# Tuning a minibinder against a DUF6438 protein

How does a binder cover a surface where oily side chains lie beside acidic ones? Nonpolar groups gain from being buried, while a carboxylate taken out of water needs a polar partner in exchange. This site on the DUF6438 domain-containing protein from Gracilibacillus has both kinds, spread over strands and neighboring loops.

Target sequence: MFEKIILSRSICYGDCPEFEVIVKKDGTAKWFGGMFVHRAGEVEFQLDNRKLQQLGELLQSFDFRHFTYPAATIFATDLPYCTIKVSYQDGVEKEVEHYLGGDFAEEGSEDNQSFQELEQFEKRIEKVIGLQKFIGASTYNEATE

The starting minibinder, 74 residues long: SLTPEMQKLYDEMQRKADEILNTNLDDWEKLRRGYKVFKEFFEEIHATFPEEQGKRMIALFQEIIKRAKKLLLQ

The two are predicted to dock like this:
């Protein structure tokens, strides 16, 4: 079970959402929005126990604690990082620093599948935390009305 | 290798990050000030440098910001 989750997305050369979110095991959460997000600045909010359980289940099913970053080819230099750091209750800390311009491996390889699974995991964590309203609808395929 | 103009802005970005980190403000206020200053540098990079140099400057800026946030959000 986690003690704390930090998820961040960095600046890039273009219009990339820049932000950080910190979620603690008691459900207290902090958002920090930088550039290219709907909510700039900081917001404190609370996750209920159901969402905290969903986060724990995502970490376990993905096996984030033991995730091995795949071998990669850099194909672009103008893309952002997505970084997830988890502090576990036993004192272990695990950090995965995912550069989006270097997350490609040979098509059909296990390494390329691992990058696809990492991207899905990152987006599911964001969705459970409820970041869509802070980031903006268009960034996560949310329809604008 | 950086051009003299790129090196000058890189040094200024690093100095501003260090200046914010060295204040007696709480960590949240340092982050708030950081976002404001970093937006100004982001805009200056795009206004000053052609695409290839601008991408290099952004990559360097990513590293400065990453280091600063690790010190604040430990």
């Amino acid at each position: 079970m986690f003690e704390k989750i930090i998820l961040s997305r960095s600046i890039c050369y273009g219009d990339c959402p820049e932000f950080e979110v910190i979620v603690k095991k008691d459900g207290t959460a902090k958002w920090f929005g930088g550039m290219f997000v709907h909510r700039a600045g900081e917001v404190e909010f609370q996750l209920d126990n159901r969402k905290l359980q969903q986060l724990g289940e995502l970490l376990q099913s993905f096996d984030f604690r033991h995730f091995t970053y795949p071998a990669a080819t850099i194909f672009a230099t103008d893309l952002p990082y997505c970084t997830i750091k988890v502090s576990y209750q036993d004192g272990v800390e695990k950090e995965v620093e995912h550069y989006l311009g270097g997350d490609f491996a040979e098509e059909g390889s296990e390494d390329n599948q691992s990058f696809q699974e990492l991207e899905q995991f990152e987006k599911r964590i964001e969705k459970v935390i409820g970041l869509q309203k802070f980031i903006g609808a268009s960034t996560y395929n949310e329809a604008t009305e | 290798s950086l051009t003299p103009e790129m090196q000058k802005l890189y040094d200024e970005m690093q100095r501003k990050a260090d200046e914010i980190l060295n204040t007696n403000l709480d960590d949240w206020e340092k982050l708030r000030r950081g976002y404001k200053v970093f937006k100004e540098f982001f805009e200056e990079i795009h206004a000053t440098f052609p695409e290839e140099q601008g991408k290099r400057m952004i990559a360097l800026f990513q590293e400065i910001i990453k280091r600063a946030k690790k010190l604040l959000l430990q």

The binder meets the site mainly through its second and third helices. Each candidate adds mutations to the template, meaning the best design so far, and is compared with it. All structures and binding effects here are computed from a model's assessment of the interface, not measured. Target residues are always identified as such; the rest belong to the binder.

1. What does I58L+K66L do in helix 3? Predicted binding is about the same, and the template stays. L58 lies against target I11, C12 and Y13 just as isoleucine does. L66 gives up a salt bridge to target E97 and rests on target Y81, so nonpolar contact may make up for the lost charge pair.

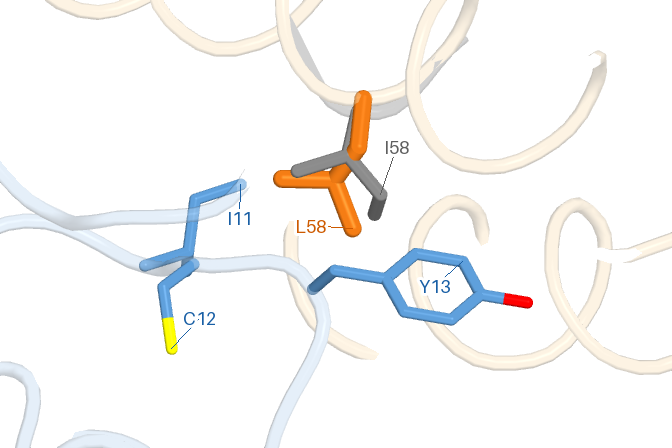
I58L beside target I11, C12 and Y13, with the old side chain gray, the new one orange and target residues blue. Throughout, dashed lines are the polar contacts of just the one model drawn; the text counts only contacts that most of the models share.

2. How does E51G+K69R fare? It is predicted to bind worse. Glycine removes the helix 3 side chain that leans on target Y13, and it generally makes helices less stable. R69 pairs with target E18 as well as E20, but K70 loses its salt bridge to target E95 and L73 leaves target E20. Either mutation could be responsible.

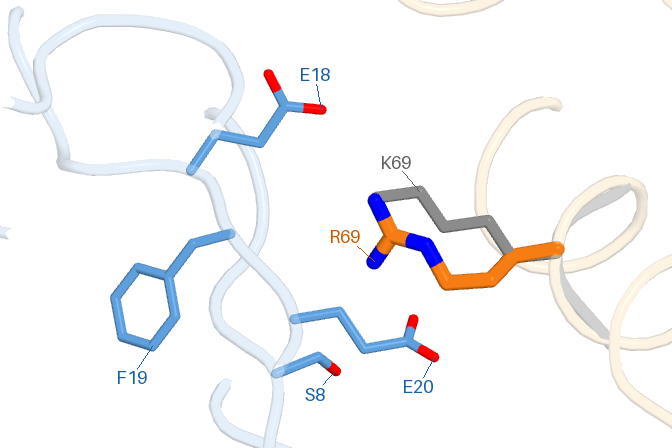
K69R with target S8, E18, F19 and E20.

3. What comes of W28Y+H46D in helix 2? Computed binding goes down sharply. In the template, W28 covers target I22, K30 and F32, while H46 sits against target Y13 and hydrogen-bonds to its backbone. The candidate cannot be placed reliably, so its contacts are unknown. One possible cause is that aspartate cannot donate a hydrogen bond as histidine can.

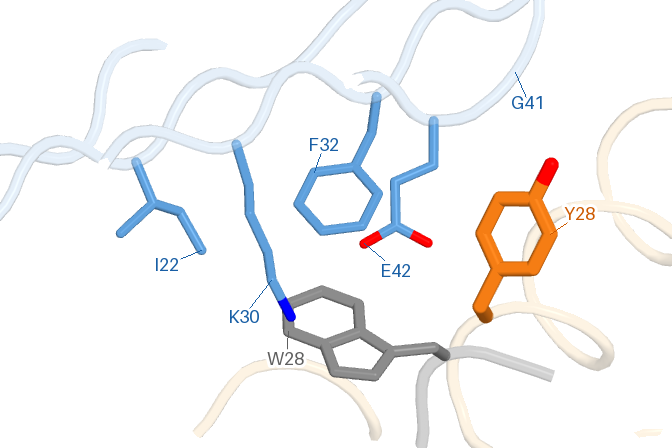
W28Y near target I22, K30, F32 and E42.

4. Does F42L+K66Q change the ranking? It ranks lower. On helix 2, the smaller L42 keeps target M35 but no longer reaches target F36. Q66 trades the salt bridge for hydrogen bonds to target T83 and E97, and K70 loses its bridge too. Reduced aromatic contact and weaker charge pairing may both contribute.

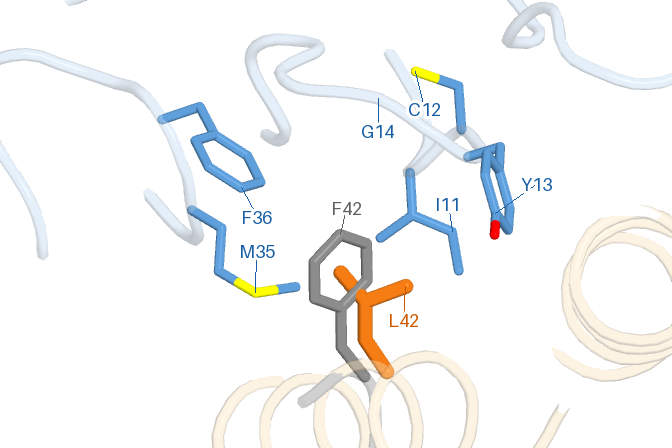
F42L among target Y13, M35 and F36.

5. What about K55Q+Q74V? Computed binding hardly moves. Q55, on helix 3, still lies against target Y13 and D78 without lysine's salt bridge to the latter, which suggests that this bridge is dispensable. The terminal residue 74 only grazes the target in either form.

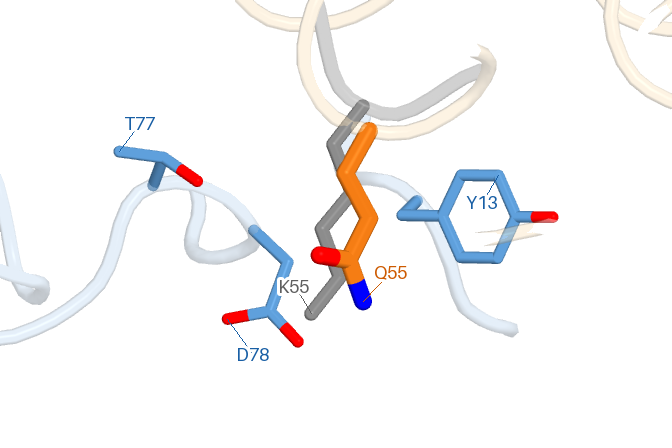
K55Q with target Y13, T77 and D78.

6. How does helix 2 take L31E+H46Y? This candidate is expected to be a far weaker binder, and no dependable bound structure emerges. Glutamate puts a charge where L31 meets the ring of target F32, and tyrosine adds bulk where H46 bonds to the backbone of target Y13. Either could plausibly spoil the fit.

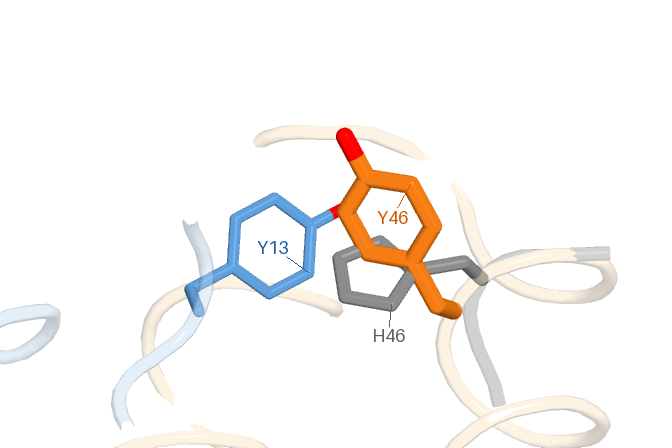
H46Y beside target Y13, with the variant laid onto the earlier design's pose.

7. What follows from F42G+K69P? Predicted binding is much weaker, and the binder's placement is uncertain. Glycine deletes the ring that covers target M35 and F36, while proline removes the charge that pairs with target E20. Both residues also tend to disrupt helices, so the fold itself may suffer.

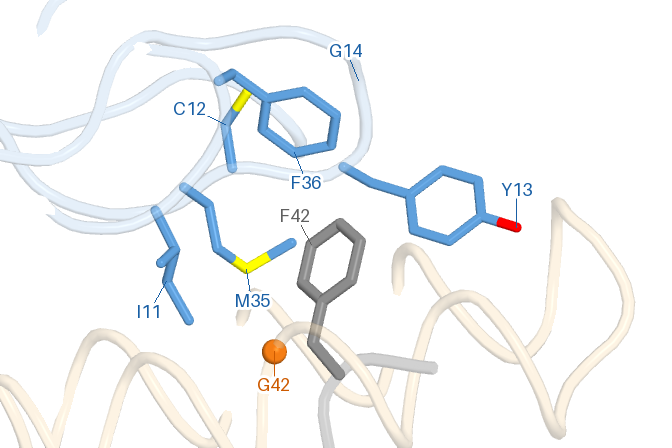
F42G with target Y13, M35 and F36.

8. Where does F42Y+Q62E land? It ranks lower than the template. Y42 keeps target M35 and F36 and adds hydrogen bonds to the backbone of target Y13 and G14. On helix 3, E62 bonds to target S10 in place of glutamine's bonds to the backbone of target I11 and L79. Losing the amide donor is a plausible cost, though the two mutations are not separated.

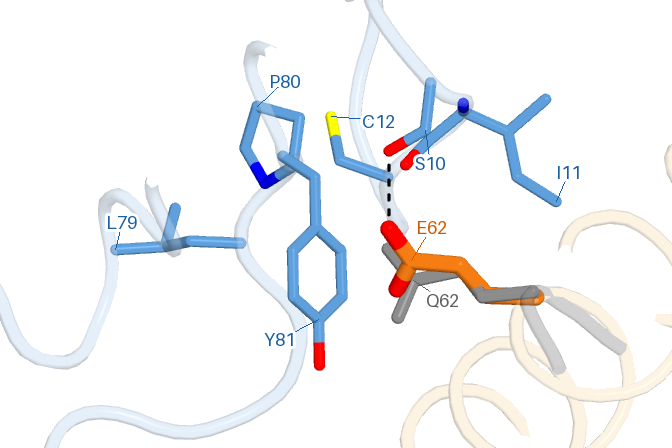
Q62E amid target S10, I11, L79 and Y81.

9. What happens with W28Q+Y35T? It is predicted to bind far worse. The two helix 2 rings cover target strand residues including E18, I22 and F32, whereas Q28 only brushes target E42 and T35 finds no lasting partner. R32 also loses its salt bridge to target E42. This end of the helix appears to lose its hold.

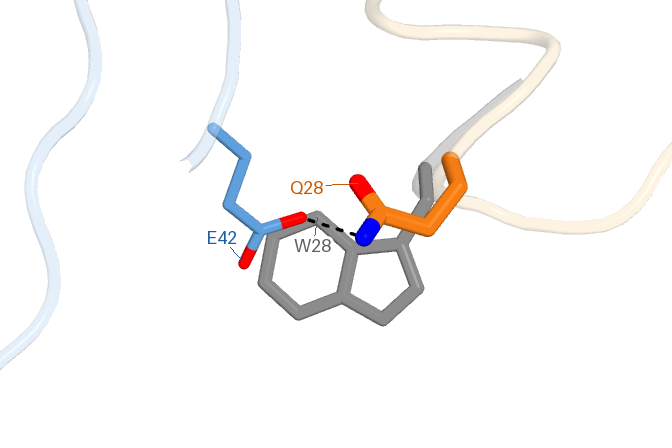
Q28 from W28Q near target E42, with the old binder laid onto the new pose.

10. How does E51L+I58F compare? Predicted binding is far weaker, with no trustworthy arrangement of the complex. In the template, E51 leans on target Y13 and I58 fits against target I11, C12 and Y13. Since leucine is tolerated at 58, a phenyl ring may simply be too bulky, although E51L could share the blame.

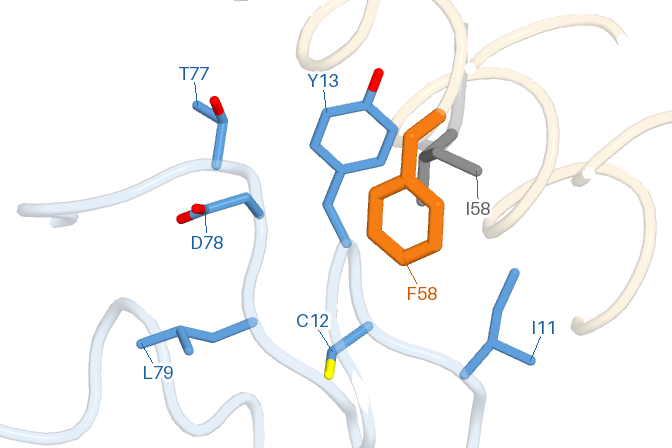
I58F with target I11, C12, Y13 and D78.

11. What is the effect of L31V+F42L? Computed binding goes down steeply, and the new contacts cannot be read with confidence. Both mutations shrink nonpolar side chains, one facing target F32 and the other target M35 and F36. F42L costs less alongside K66Q in candidate 4, hinting that the short, branched V31 adds to the damage.

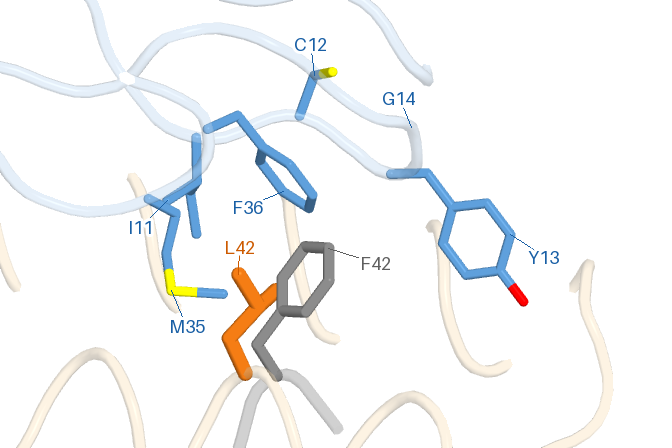
F42L alongside target I11, Y13, M35 and F36.

12. Does K66R+K70F make a difference? The ranking is essentially level. R66 preserves the salt bridge to target E97 and adds a hydrogen bond to target Y81. One turn along helix 3, F70 forfeits the bridge to target E95 and scarcely meets the surface. The gain and loss may cancel, or both may be small.

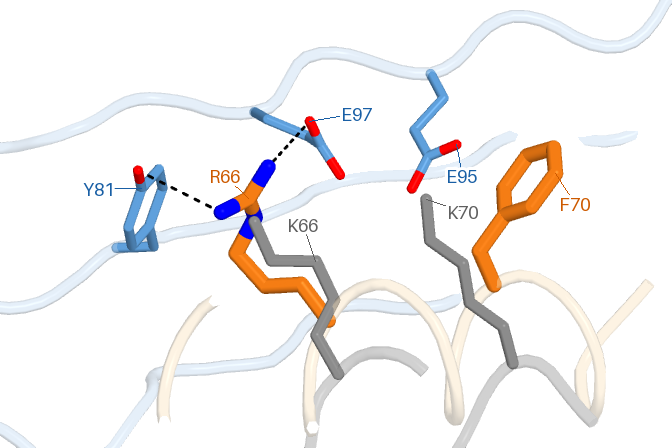
K66R+K70F with target Y81, E95 and E97.

13. And F42V+E63L? This candidate is expected to be a weaker binder. V42 touches target I11 and M35 but loses target F36, while position 63 on helix 3 only skims target Y81 before and after. That points, by inference, to the missing ring at 42.

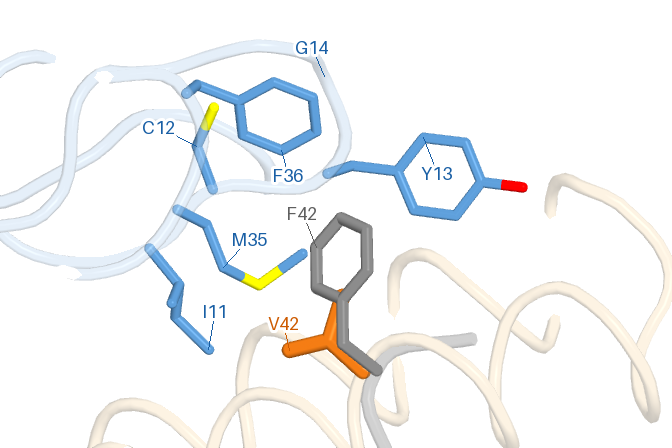
F42V near target I11, M35 and F36.

14. What does F38Y+K69Q bring? Predicted binding is roughly unchanged. Either ring at 38, on helix 2, makes only glancing contact with target M35. Q69 stays against target E20 with a hydrogen bond in place of the salt bridge, so a neutral polar partner seems adequate here.

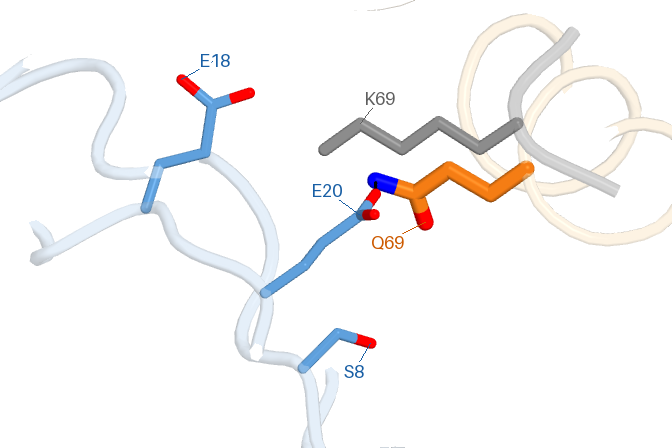
K69Q with target S8, E18 and E20.

15. How does Y35R+L73M rank? About even with the template, which is still the starting design. R35 keeps tyrosine's contacts with target F32 and G34 and forms salt bridges to target E18 and E20. In the terminal loop, M73 shifts from target E20 to I22. R32 now sits near target K30, and that repulsion may offset the new bridges.

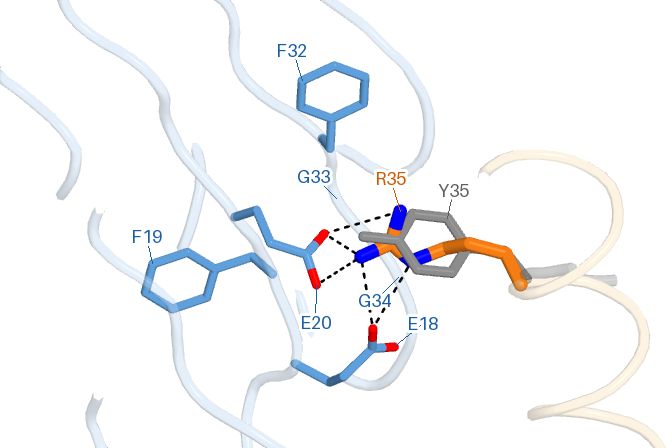
Y35R over target E18, E20, F32 and G34.

16. What results from F38Q+K39E? It is predicted to bind better and becomes the template. Where F38 hardly reaches the target, Q38 hydrogen-bonds to target E18. Next door, E39 rests on target M35 as lysine does, despite the reversed charge. Giving the target carboxylate a polar partner is the likelier explanation, but neither mutation is tested alone.

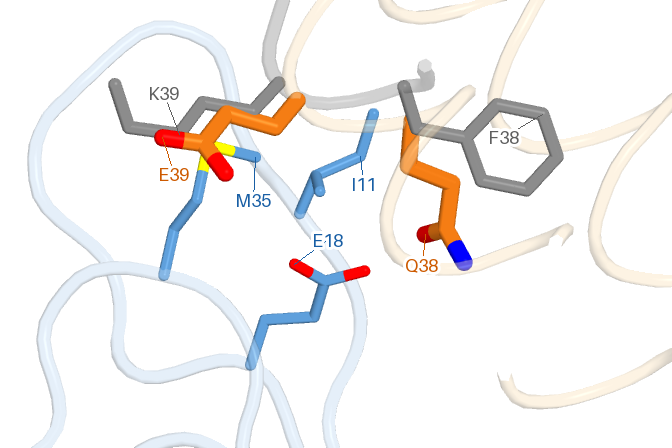
F38Q+K39E with target I11, E18 and M35.

17. What does W28V+Y35K do on this template? Computed binding goes up, and both mutations are carried forward. V28 keeps target F32 while releasing target I22. K35 exchanges tyrosine's hydrogen bond to the backbone of target E20 for salt bridges to target E18 and E20, and still lies along target F32, G33 and G34. Q38 settles against target I11 and E18, and K69 gains a bridge to target E18. Lysine's long carbon chain and charged tip seem to suit this mixed surface, unlike the short threonine of candidate 9, though V28 may contribute too.

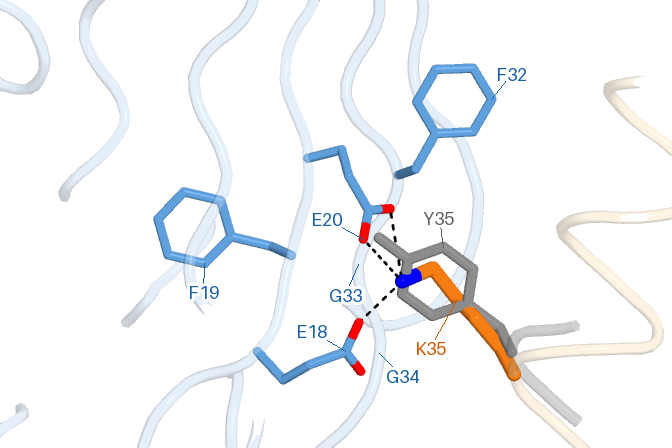
Y35K over target E18, E20, F32, G33 and G34.

18. Does Q62N+L73Q shift the prediction? Computed binding holds about steady, and the template is retained. The shorter N62 keeps the backbone hydrogen bond to target I11 but loses target L79 and Y81. Q73 swaps contact with target I6 and E20 for a hydrogen bond to target K85. An amide at 62 may be enough, even with less reach.

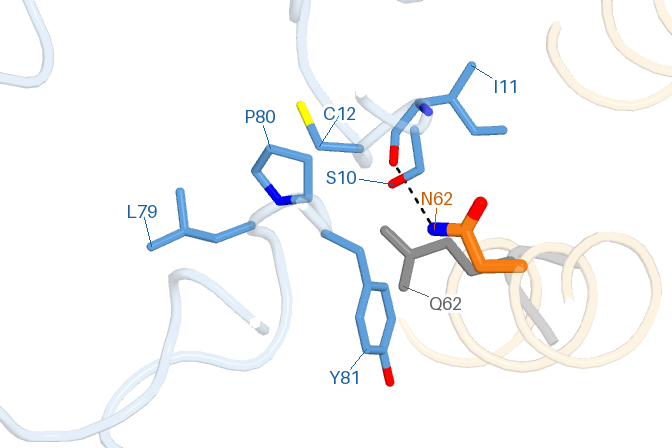
Q62N amid target I11, L79 and Y81.

19. How does E51D+L73V turn out? It ranks about the same and is not adopted. D51 remains against target Y13 and adds a hydrogen bond to it. V73 has no persistent contact where leucine meets target I6 and E20, and K69 loses its bridge to target E18. These contacts appear minor, or else their changes balance.

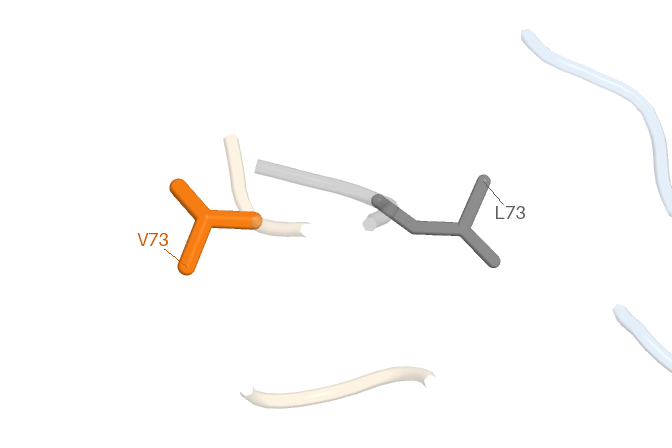
L73V with the old binder laid onto the new pose and no target residue close enough to draw.

Which design comes out best? Candidate 17, which carries W28V+Y35K+F38Q+K39E, is predicted to bind far better than the start, and its interface is modelled with confidence.

Its sequence: SLTPEMQKLYDEMQRKADEILNTNLDDVEKLRRGKKVQEEFFEEIHATFPEEQGKRMIALFQEIIKRAKKLLLQ

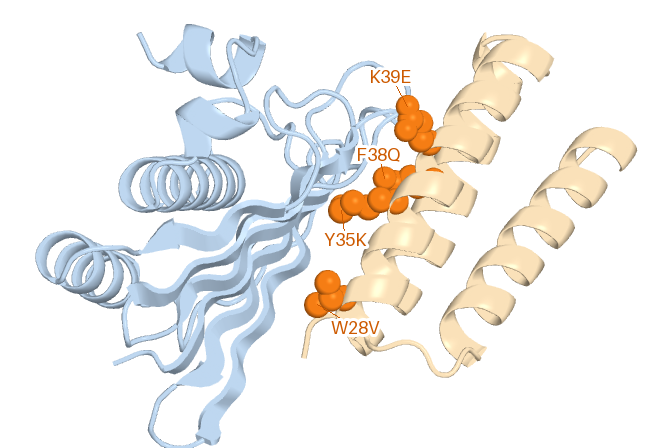
The whole final complex, with the target pale blue, the binder pale orange and side chains that differ from the start as orange spheres.

What, then, does this target want? Mutations come in pairs throughout, so preferences at single positions are inferred. The predictions favor positive or polar partners for target E18 and E20: lysine at 35, glutamine at 38 and lysine at 69, where glutamine is also tolerated. Beside them, target F32 is best met by nonpolar side chains, with leucine at 31 and, when K35 is present, as little as valine at 28.

Around the target loop from I11 to Y13 and nearby target M35 and F36, the predictions favor phenylalanine at 42, histidine at 46, isoleucine or leucine at 58, and an amide at 62 to bond with the target backbone. F61 and I65 also cover target I11, though neither is varied. Positions 55, 66, 70, 73 and 74 look more forgiving.

The predictions argue against replacing F42 or H46, shortening or charging L31, putting a ring at 58 or an acid at 62, pairing Q28 with T35, and placing glycine or proline in the contact helices.